# Shaping a nanobody against a CinA family protein

A glutamine on one helix of the CinA family protein from Opitutae sits where two loops of our starting nanobody meet. CDR1 hydrogen bonds to it, while CDR3 lays a tryptophan against it. All the structures and binding outcomes here are computer predictions, and none has been measured.

The target, possibly one domain of the full protein: MNIARAEQLKKLLAKKPRLKLAAAESLTGGNVQALITSVSGASDYFVGGVTAYTLDEKVRQLGVTRRHAKAVNCVSQQVAVEMAMGACQMFGADLAVATTGYAEPSAKHRIKHPMAWWALVHMQRGGKVAAVSGTVELLGASRLEAQQKIAESVVGMLVAYLESLGAAK

The starting nanobody: QVQLVESGGGLVQPGGRLRLSCAASGFPFGYAKMQWYRQSPGTERELVAAIGPVLDFTDYGDSVKGRFTISRDNAKTTVYLEMNSLKPEDTATYYCSAFWRGRDYWGRGTQVTVSS

Folding the sequences together gives this model.
Amino acid sequence: MNIARAEQLKKLLAKKPRLKLAAAESLTGGNVQALITSVSGASDYFVGGVTAYTLDEKVRQLGVTRRHAKAVNCVSQQVAVEMAMGACQMFGADLAVATTGYAEPSAKHRIKHPMAWWALVHMQRGGKVAAVSGTVELLGASRLEAQQKIAESVVGMLVAYLESLGAAK
Amino acid sequence: QVQLVESGGGLVQPGGRLRLSCAASGFPFGYAKMQWYRQSPGTERELVAAIGPVLDFTDYGDSVKGRFTISRDNAKTTVYLEMNSLKPEDTATYYCSAFWRGRDYWGRGTQVTVSS
């Protein structure tokens, strides 16, 4: 994995207000967390993460809505957003990222290429919550390559979000 | 010290309307998923409606979809269930629920009876 994005993340999170970051992963299997923590001093801003790989654990640990998640095989904007929100609550974080999707093609679910929904949730002051989400699709990647490249992309989206906060000031 | 207090239950005729309220305290309400469940004697508790803390995603049980509406007012820390076109099979104890920090919290419930 390329750690350049993790180094950018460290620099941005060292700035005030010094947001605390958490992660909730499914398909990426811990690769987002591994990338975030690959740089020295990550404990200054990264408070923890979880891999919730089954429907039951997404519901129980992160508060994902079972009925919806079952209907979409845990892969949707709503599931990703709920996972990120659950991670904020679980770890007492201000900011969290989440991933859910397919690390390899699935004929059963009509998935031709590895893909994920990702979400970023920012617990702002005054009870306000910001959410950003999207999808990533990879052509021709192996399972491990997909997990790693999706993790890199998600950390990149986190960097872009934080840069957008600085630009607004 | 989480508290969930339901109100608005009662006796109503078939085809009627009721509005349930759940006043919440003791946790950061704006960050919690809020739910309504119901239970009739001899049955398991079933999901009626859920509303998420972010983007207000909603979900409904099949038997109530199109007739019931869940909503929340974060300023009043209250979740609502608007119940329209009520049927005898809607007769149950209705429970407010909050999911917060990996745990489900429950109110005591309010009785709804739909009868001629």
């Amino acid at each position: 994995m390329n750690i350049a994005r993790a180094e950018q993340l460290k620099k941005l999170l060292a700035k005030k207000p010094r947001l605390k970051l958490a992660a909730a992963e499914s398909l990426t299997g811990g690769n987002v967390q591994a990338l975030i923590t690959s740089v020295s001093g990550a404990s200054d801003y990264f408070v923890g993460g979880v891999t919730a790989y089954t429907l039951d654990e997404k519901v129980r640990q992160l508060g994902v809505t079972r009925r919806h998640a079952k209907a979409v095989n845990c892969v949707s904007q709503q599931v990703a957003v709920e996972m990120a929100m659950g991670a904020c609550q679980m770890f007492g974080a201000d900011l969290a990222v989440a991933t859910t999707g397919y690390a390899e093609p699935s004929a059963k679910h009509r998935i031709k290429h590895p893909m994920a929904w990702w979400a970023l949730v920012h617990m702002q002051r005054g009870g306000k919550v910001a959410a950003v989400s999207g999808t990533v699709e990879l052509l021709g990647a192996s399972r491990l390559e997909a997990q790693q490249k999706i993790a890199e992309s998600v950390v990149g989206m986190l960097v872009a979000y934080l840069e957008s906060l600085g630009a607004a000031k | 010290q989480v508290q969930l207090v339901e109100s608005g239950g009662g006796l109503v005729q078939p085809g009627g309307r009721l509005r349930l309220s759940c006043a919440a305290s003791g946790f950061p309400f704006g960050y919690a998923k809020m739910q309504w469940y119901r239970q009739s004697p001899g049955t398991e508790r079933e999901l009626v409606a859920a509303i998420g803390p972010v983007l207000d995603f909603t979900d409904y049980g099949d038997s109530v979809k199109g007739r019931f509406t869940i909503s929340r007012d974060n300023a009043k820390t209250t979740v609502y269930l608007e119940m329209n076109s009520l049927k005898p099979e809607d007769t149950a104890t209705y429970y407010c629920s909050a999911f917060w920090r990996g745990r489900d919290y429950w109110g005591r419930g309010t009785q709804v009876t739909v009868s001629s």

Residues are numbered sequentially along each chain, without an antibody numbering scheme. The glutamine is the target's Q89, and near it lies a greasy patch formed by V81, M85, M123 and V129. Each step mutates the best design so far and is compared with it.

## The polar edges of the site

What does G102R do in CDR3, where the binder's glycine only grazes the target's R60 and Q61? The design ranks higher, and the mutation is carried forward. R102 hydrogen bonds to the target's Q61 and rests against Q61 and M90. Its long chain and polar tip probably reach a surface that glycine cannot, outweighing the loss of a salt bridge between the binder's D59 and the target's R67.

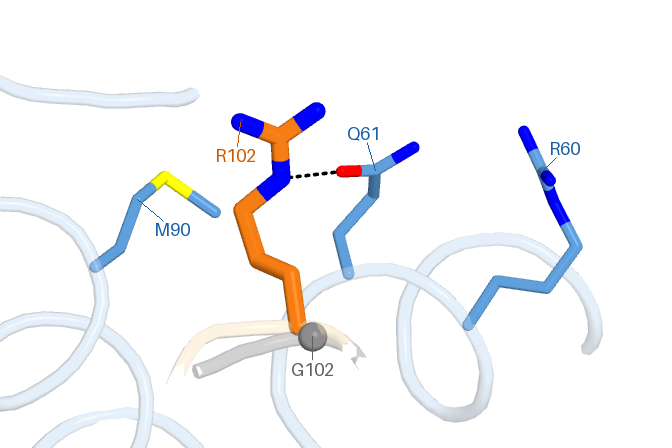
G102R beside the target's R60, Q61 and M90, with the old side chain gray, the new one orange and the target's residues blue. Throughout, dashed lines are the polar contacts of just the one model drawn; the text counts only contacts that most of the models share.

What about D59Y in CDR2, where the aspartate touches the target's T65 and hydrogen bonds to the backbone of H68? The predicted effect is strongly negative, and D59 stays. No reliable binding position emerges, perhaps because a bulky ring cannot fit where the short carboxylate does.

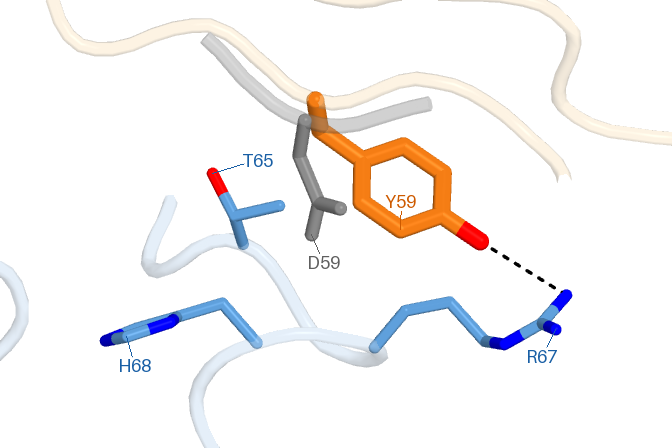
D59Y with the target's T65, R67 and H68.

## CDR1, the strands and the G63 loop

How does Y31R fare? The binder's tyrosine lies against the target's M123, G127 and V129 and bonds to the backbone of Q124, while its own backbone bonds to Q89. The variant ranks about level, so Y31 stays. Arginine retains only the Q89 bond and the M123 contact, and the binder's Y60 regains a backbone bond to the target's R67. The ring's other contacts may be worth little.

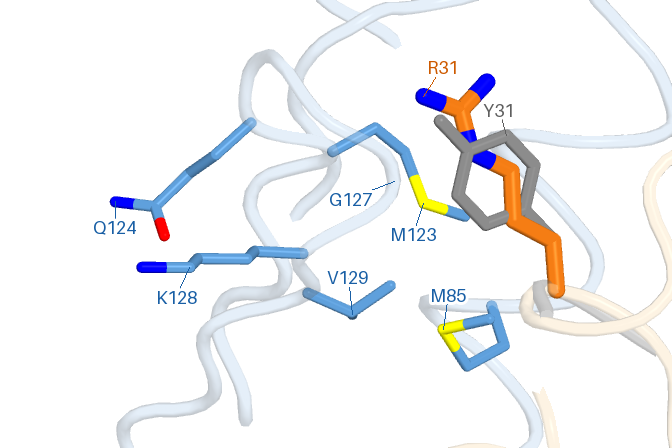
Y31R with the target's M85, M123, Q124, G127, K128 and V129.

And Y31S, which swaps the same ring for a small hydroxyl? The predicted effect is again neutral, and the tyrosine remains. Serine also touches the target's M123 and bonds to Q89 through its backbone. Three very different side chains perform alike, suggesting that what they share matters most.

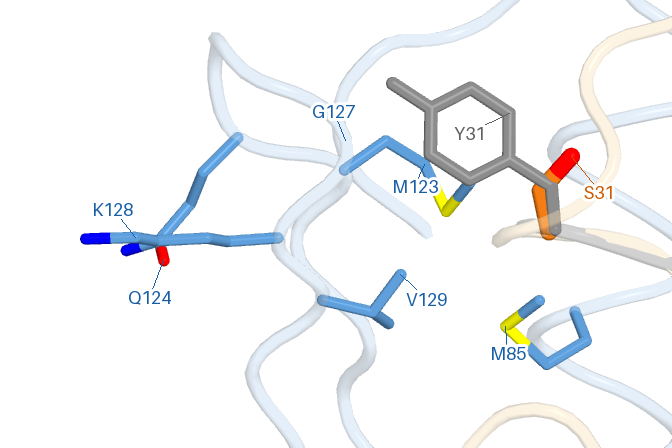
Y31S with the target's M85, M123, Q124, G127, K128 and V129.

What happens with K33G, when the binder's lysine hydrogen bonds to the target's T65 and the backbone of G63? The mutation is predicted to destabilize the complex severely and is dropped. The nanobody no longer settles convincingly on the target. The lysine's amine probably anchors it to this loop, and glycine offers no substitute.

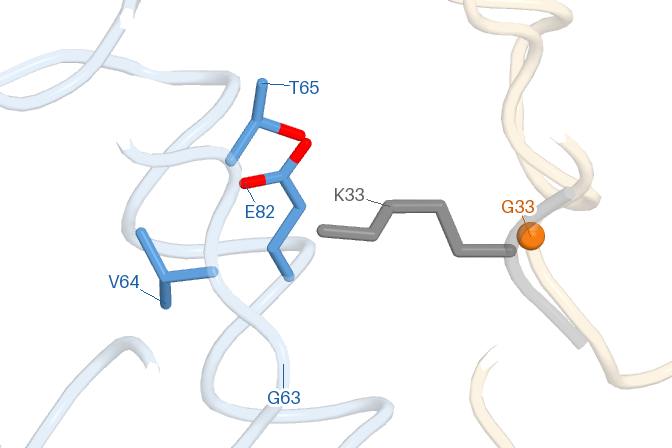
K33G with the target's G63, V64, T65 and E82.

What if G30S, K33W, F57S and W100D arrive together? Besides K33's bonds, these alter G30's faint contact with the target's G127 and V129, F57's packing against Q77, Q78 and V81, and W100's against Q89. The set underperforms badly in silico and is discarded, with no dependable model of the complex. Losing K33 might be enough, but two aromatic contacts go too, so no single mutation can be blamed.

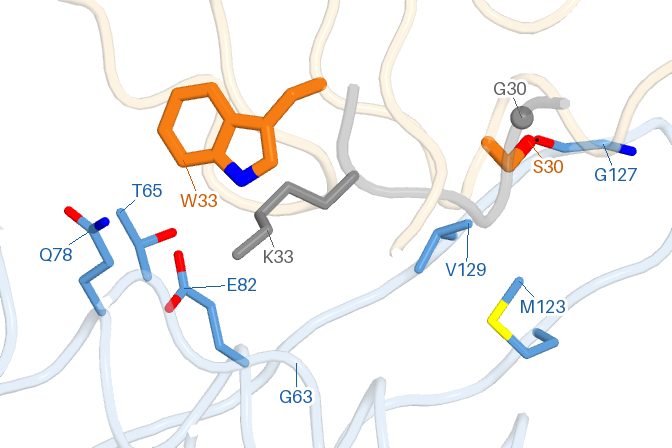
K33W and G30S with the target's G63, T65, Q78, E82, M123, G127 and V129.

## The helix carrying M85 and Q89

How does R101S play out in CDR3? The binder's arginine lies along the target's Q89 and makes two hydrogen bonds with it, one through each residue's backbone. The variant ranks lower, so R101 stays. Serine keeps only the bond from its own backbone, and the neighbouring R102 stops packing against the target's Q61. The long side chain seems both to hold Q89 and to steady the loop.

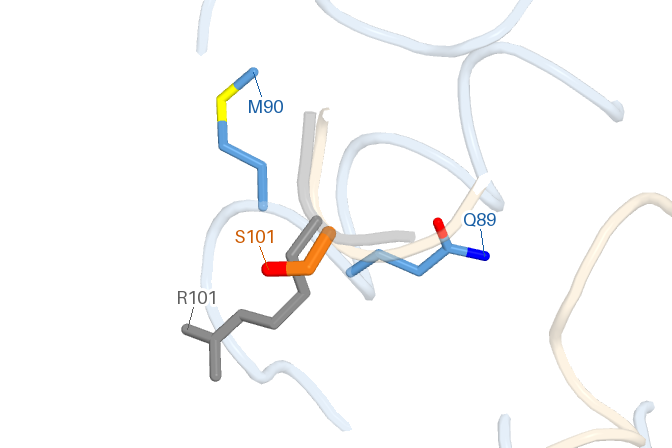
R101S with the target's Q89 and M90.

What comes of V54A in CDR2, where the valine sits against the target's V81, M85 and V129? The predicted effect is large and positive, making this the best design so far. Alanine gives up V81 but keeps M85 and V129, and the binder's L55 now reaches the target's A131. A likely explanation is that the branched valine props the loop away from the patch, while a single methyl lets it settle closer.

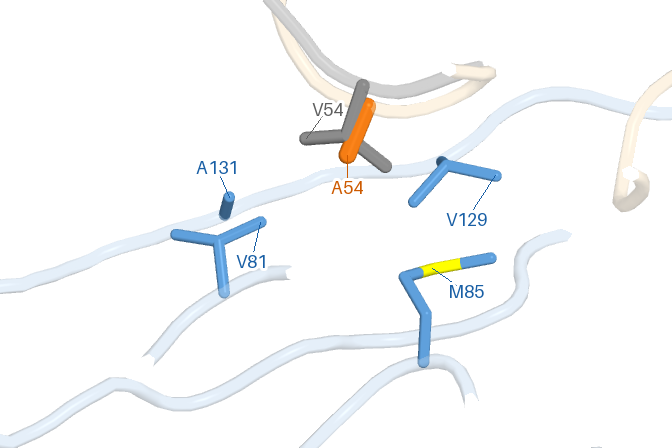
V54A with the target's V81, M85, V129 and A131.

What about Y31L, A54T, F99D and R102K at once? In the binder, Y31 spans the target's strands and Q89, A54 meets M85 and V129, F99 covers L62 and G63, and R102 holds Q61 and M90. The combination ranks far lower and is set aside. Its placement is too uncertain to read contacts from. Threonine restores a branch at position 54 and aspartate puts a charge against a leucine, both plausible costs, though neither is tested alone.

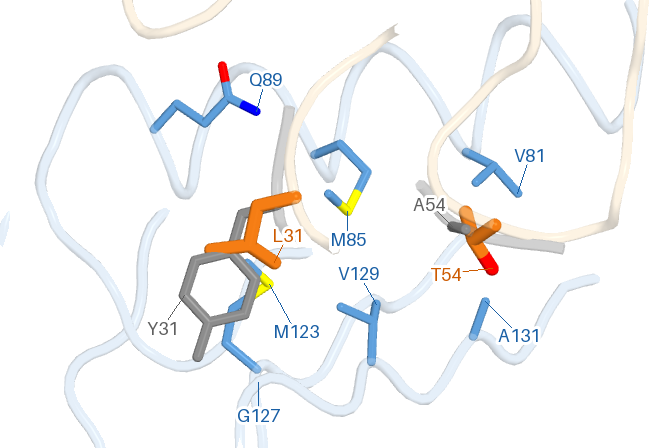
Y31L and A54T with the target's V81, M85, Q89, M123, G127, V129 and A131.

## The G127 strand and the wider interface

What does G30Y do, given that the binder's glycine just brushes the target's G127 and V129? It underperforms in silico and is not adopted. Y30 rests on G127, but the binder's Y31 loses both its own contact there and its bond to the backbone of Q124. The two adjacent rings may be competing for space.

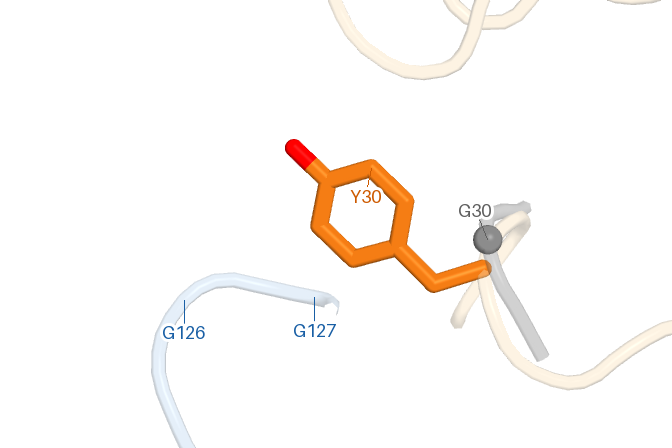
G30Y with the target's G126 and G127.

How do G30L, Y31Q, F57M and D59K fare as a group? The binder's G30 and Y31 face the target's strands, and F57 covers Q77, Q78 and V81. D59 now touches T65 and bonds to Q78, close to the like charge of E82. The group is predicted to destabilize the complex greatly and is dropped, with no trustworthy arrangement found. Lysine might seem a good partner for E82, but its effect cannot be separated from the other three.

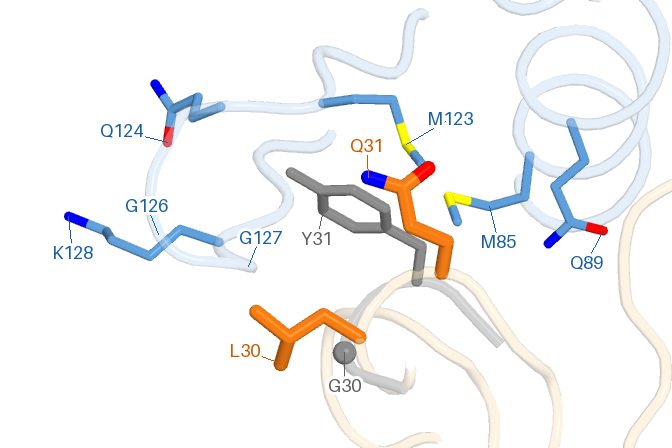
Y31Q and G30L, laid onto the earlier design's pose, with the target's M85, Q89, M123, Q124, G126, G127 and K128.

And Y31E, L55F, F57L and R102Y? These replace the binder's ring on the target's strands, its leucine on A131, its phenylalanine on the Q77 to V81 stretch, and its arginine on Q61 and M90. The predicted effect is heavily negative, so none is kept. The binding mode becomes uncertain, leaving no contacts to explain the result, though removing R102 could well contribute.

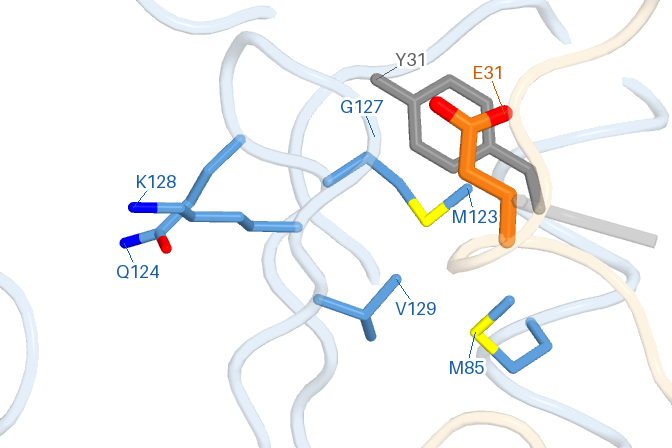
Y31E with the target's M85, M123, Q124, G127, K128 and V129.

## Across the CDR loops

What does D104N change at a CDR3 position with no lasting target contact? The ranking hardly moves, and D104 stays. Asparagine makes no steady contact either, so the charge here probably matters little to the interface.

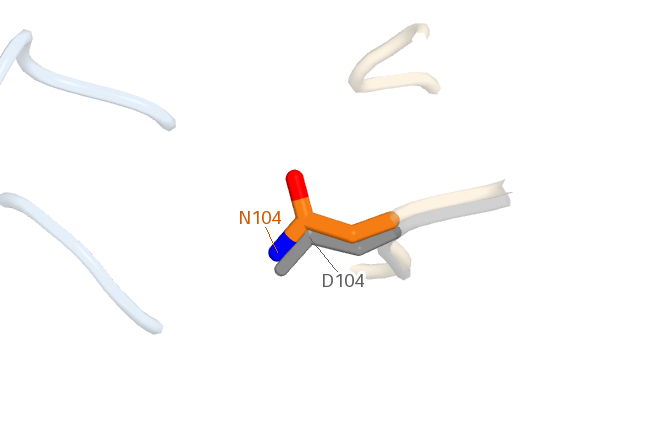
D104N, with no target residue close enough to be drawn.

What happens when G30Y, Y31M, P53A and D56E are combined? The binder's G30 skims the target's G127 and V129, Y31 holds the strands and Q89, P53 leans on M85, and D56 has no regular partner. This variant outperforms the best design so far in silico, and all four mutations are kept.

Y30 now lies against the target's G127 and V129, while M31 touches C88 and M123 and keeps the backbone bond to Q89. A53 only grazes M85, E56 remains free, and the binder's F99 picks up Q89. Since G30Y alone ranks lower, its value seems to depend on its companions. Flexible methionine may make room for the ring, but no variant isolates that pairing.

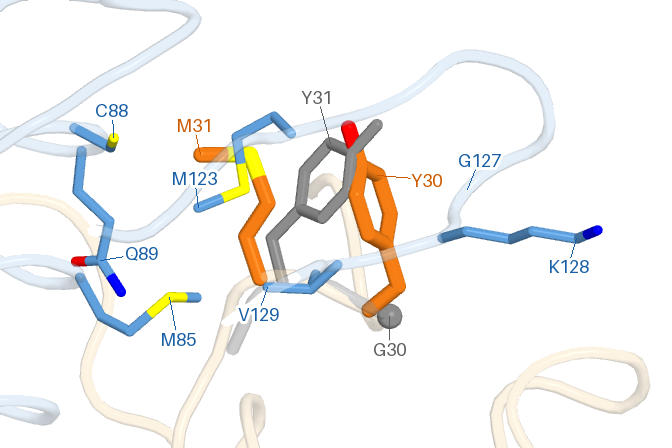
Y31M and G30Y with the target's M85, C88, Q89, M123, G127, K128 and V129.

How about Y30F, A54W, D59T and R101V? The binder's Y30 covers the target's G127 and V129, A54 meets M85 and V129, D59 engages T65 and Q78, and R101 holds Q89. The design ranks much lower and is discarded, as the prediction cannot place it with confidence. Tryptophan may be too large for position 54, and valine lacks R101's reach, but the causes remain entangled.

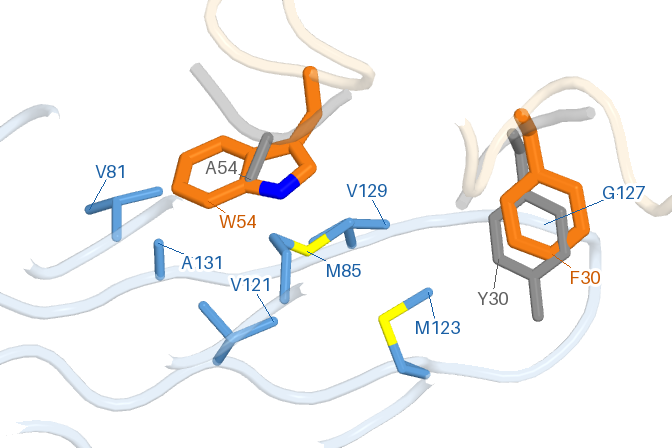
A54W and Y30F with the target's V81, M85, V121, M123, G127, V129 and A131.

## The whole interface

The best design overall carries G30Y, Y31M, P53A, V54A, D56E and G102R. It ranks far higher than the start, and its interface is predicted with confidence.

Its sequence: QVQLVESGGGLVQPGGRLRLSCAASGFPFYMAKMQWYRQSPGTERELVAAIGAALEFTDYGDSVKGRFTISRDNAKTTVYLEMNSLKPEDTATYYCSAFWRRRDYWGRGTQVTVSS

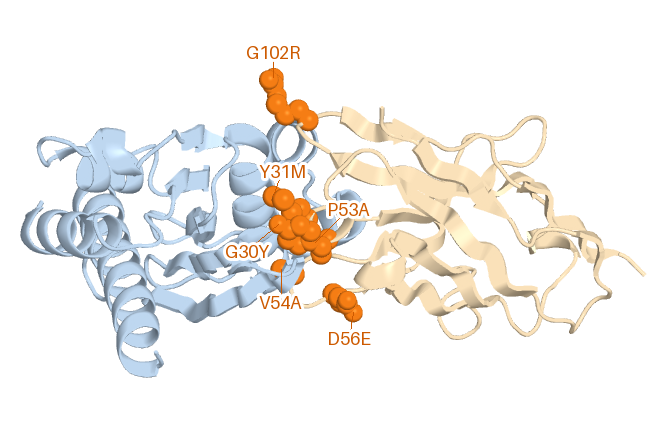
The final complex, with the target pale blue, the binder pale orange and the side chains that differ from the start as orange spheres.

The predictions favor long, hydrogen-bonding side chains at three binder positions: K33 for the target's G63 and T65, R101 for Q89, and R102 for Q61 and M90. On the greasy patch they favor a small alanine at binder position 54, with L55 reaching the target's A131. Position 31 accepts varied side chains that keep the backbone bond to the target's Q89 and the M123 contact, while tyrosine at 30 is favored only in a set that also replaces Y31.

The binder's F57, F99 and W100 supply aromatic packing along the target's helices, although none is tested alone. Its framework meets the target's R67 through L47, Y60 and a salt bridge from D62. The predictions argue against stripping the side chain from K33, shortening R101, putting a ring in place of D59, or adding bulk at position 54.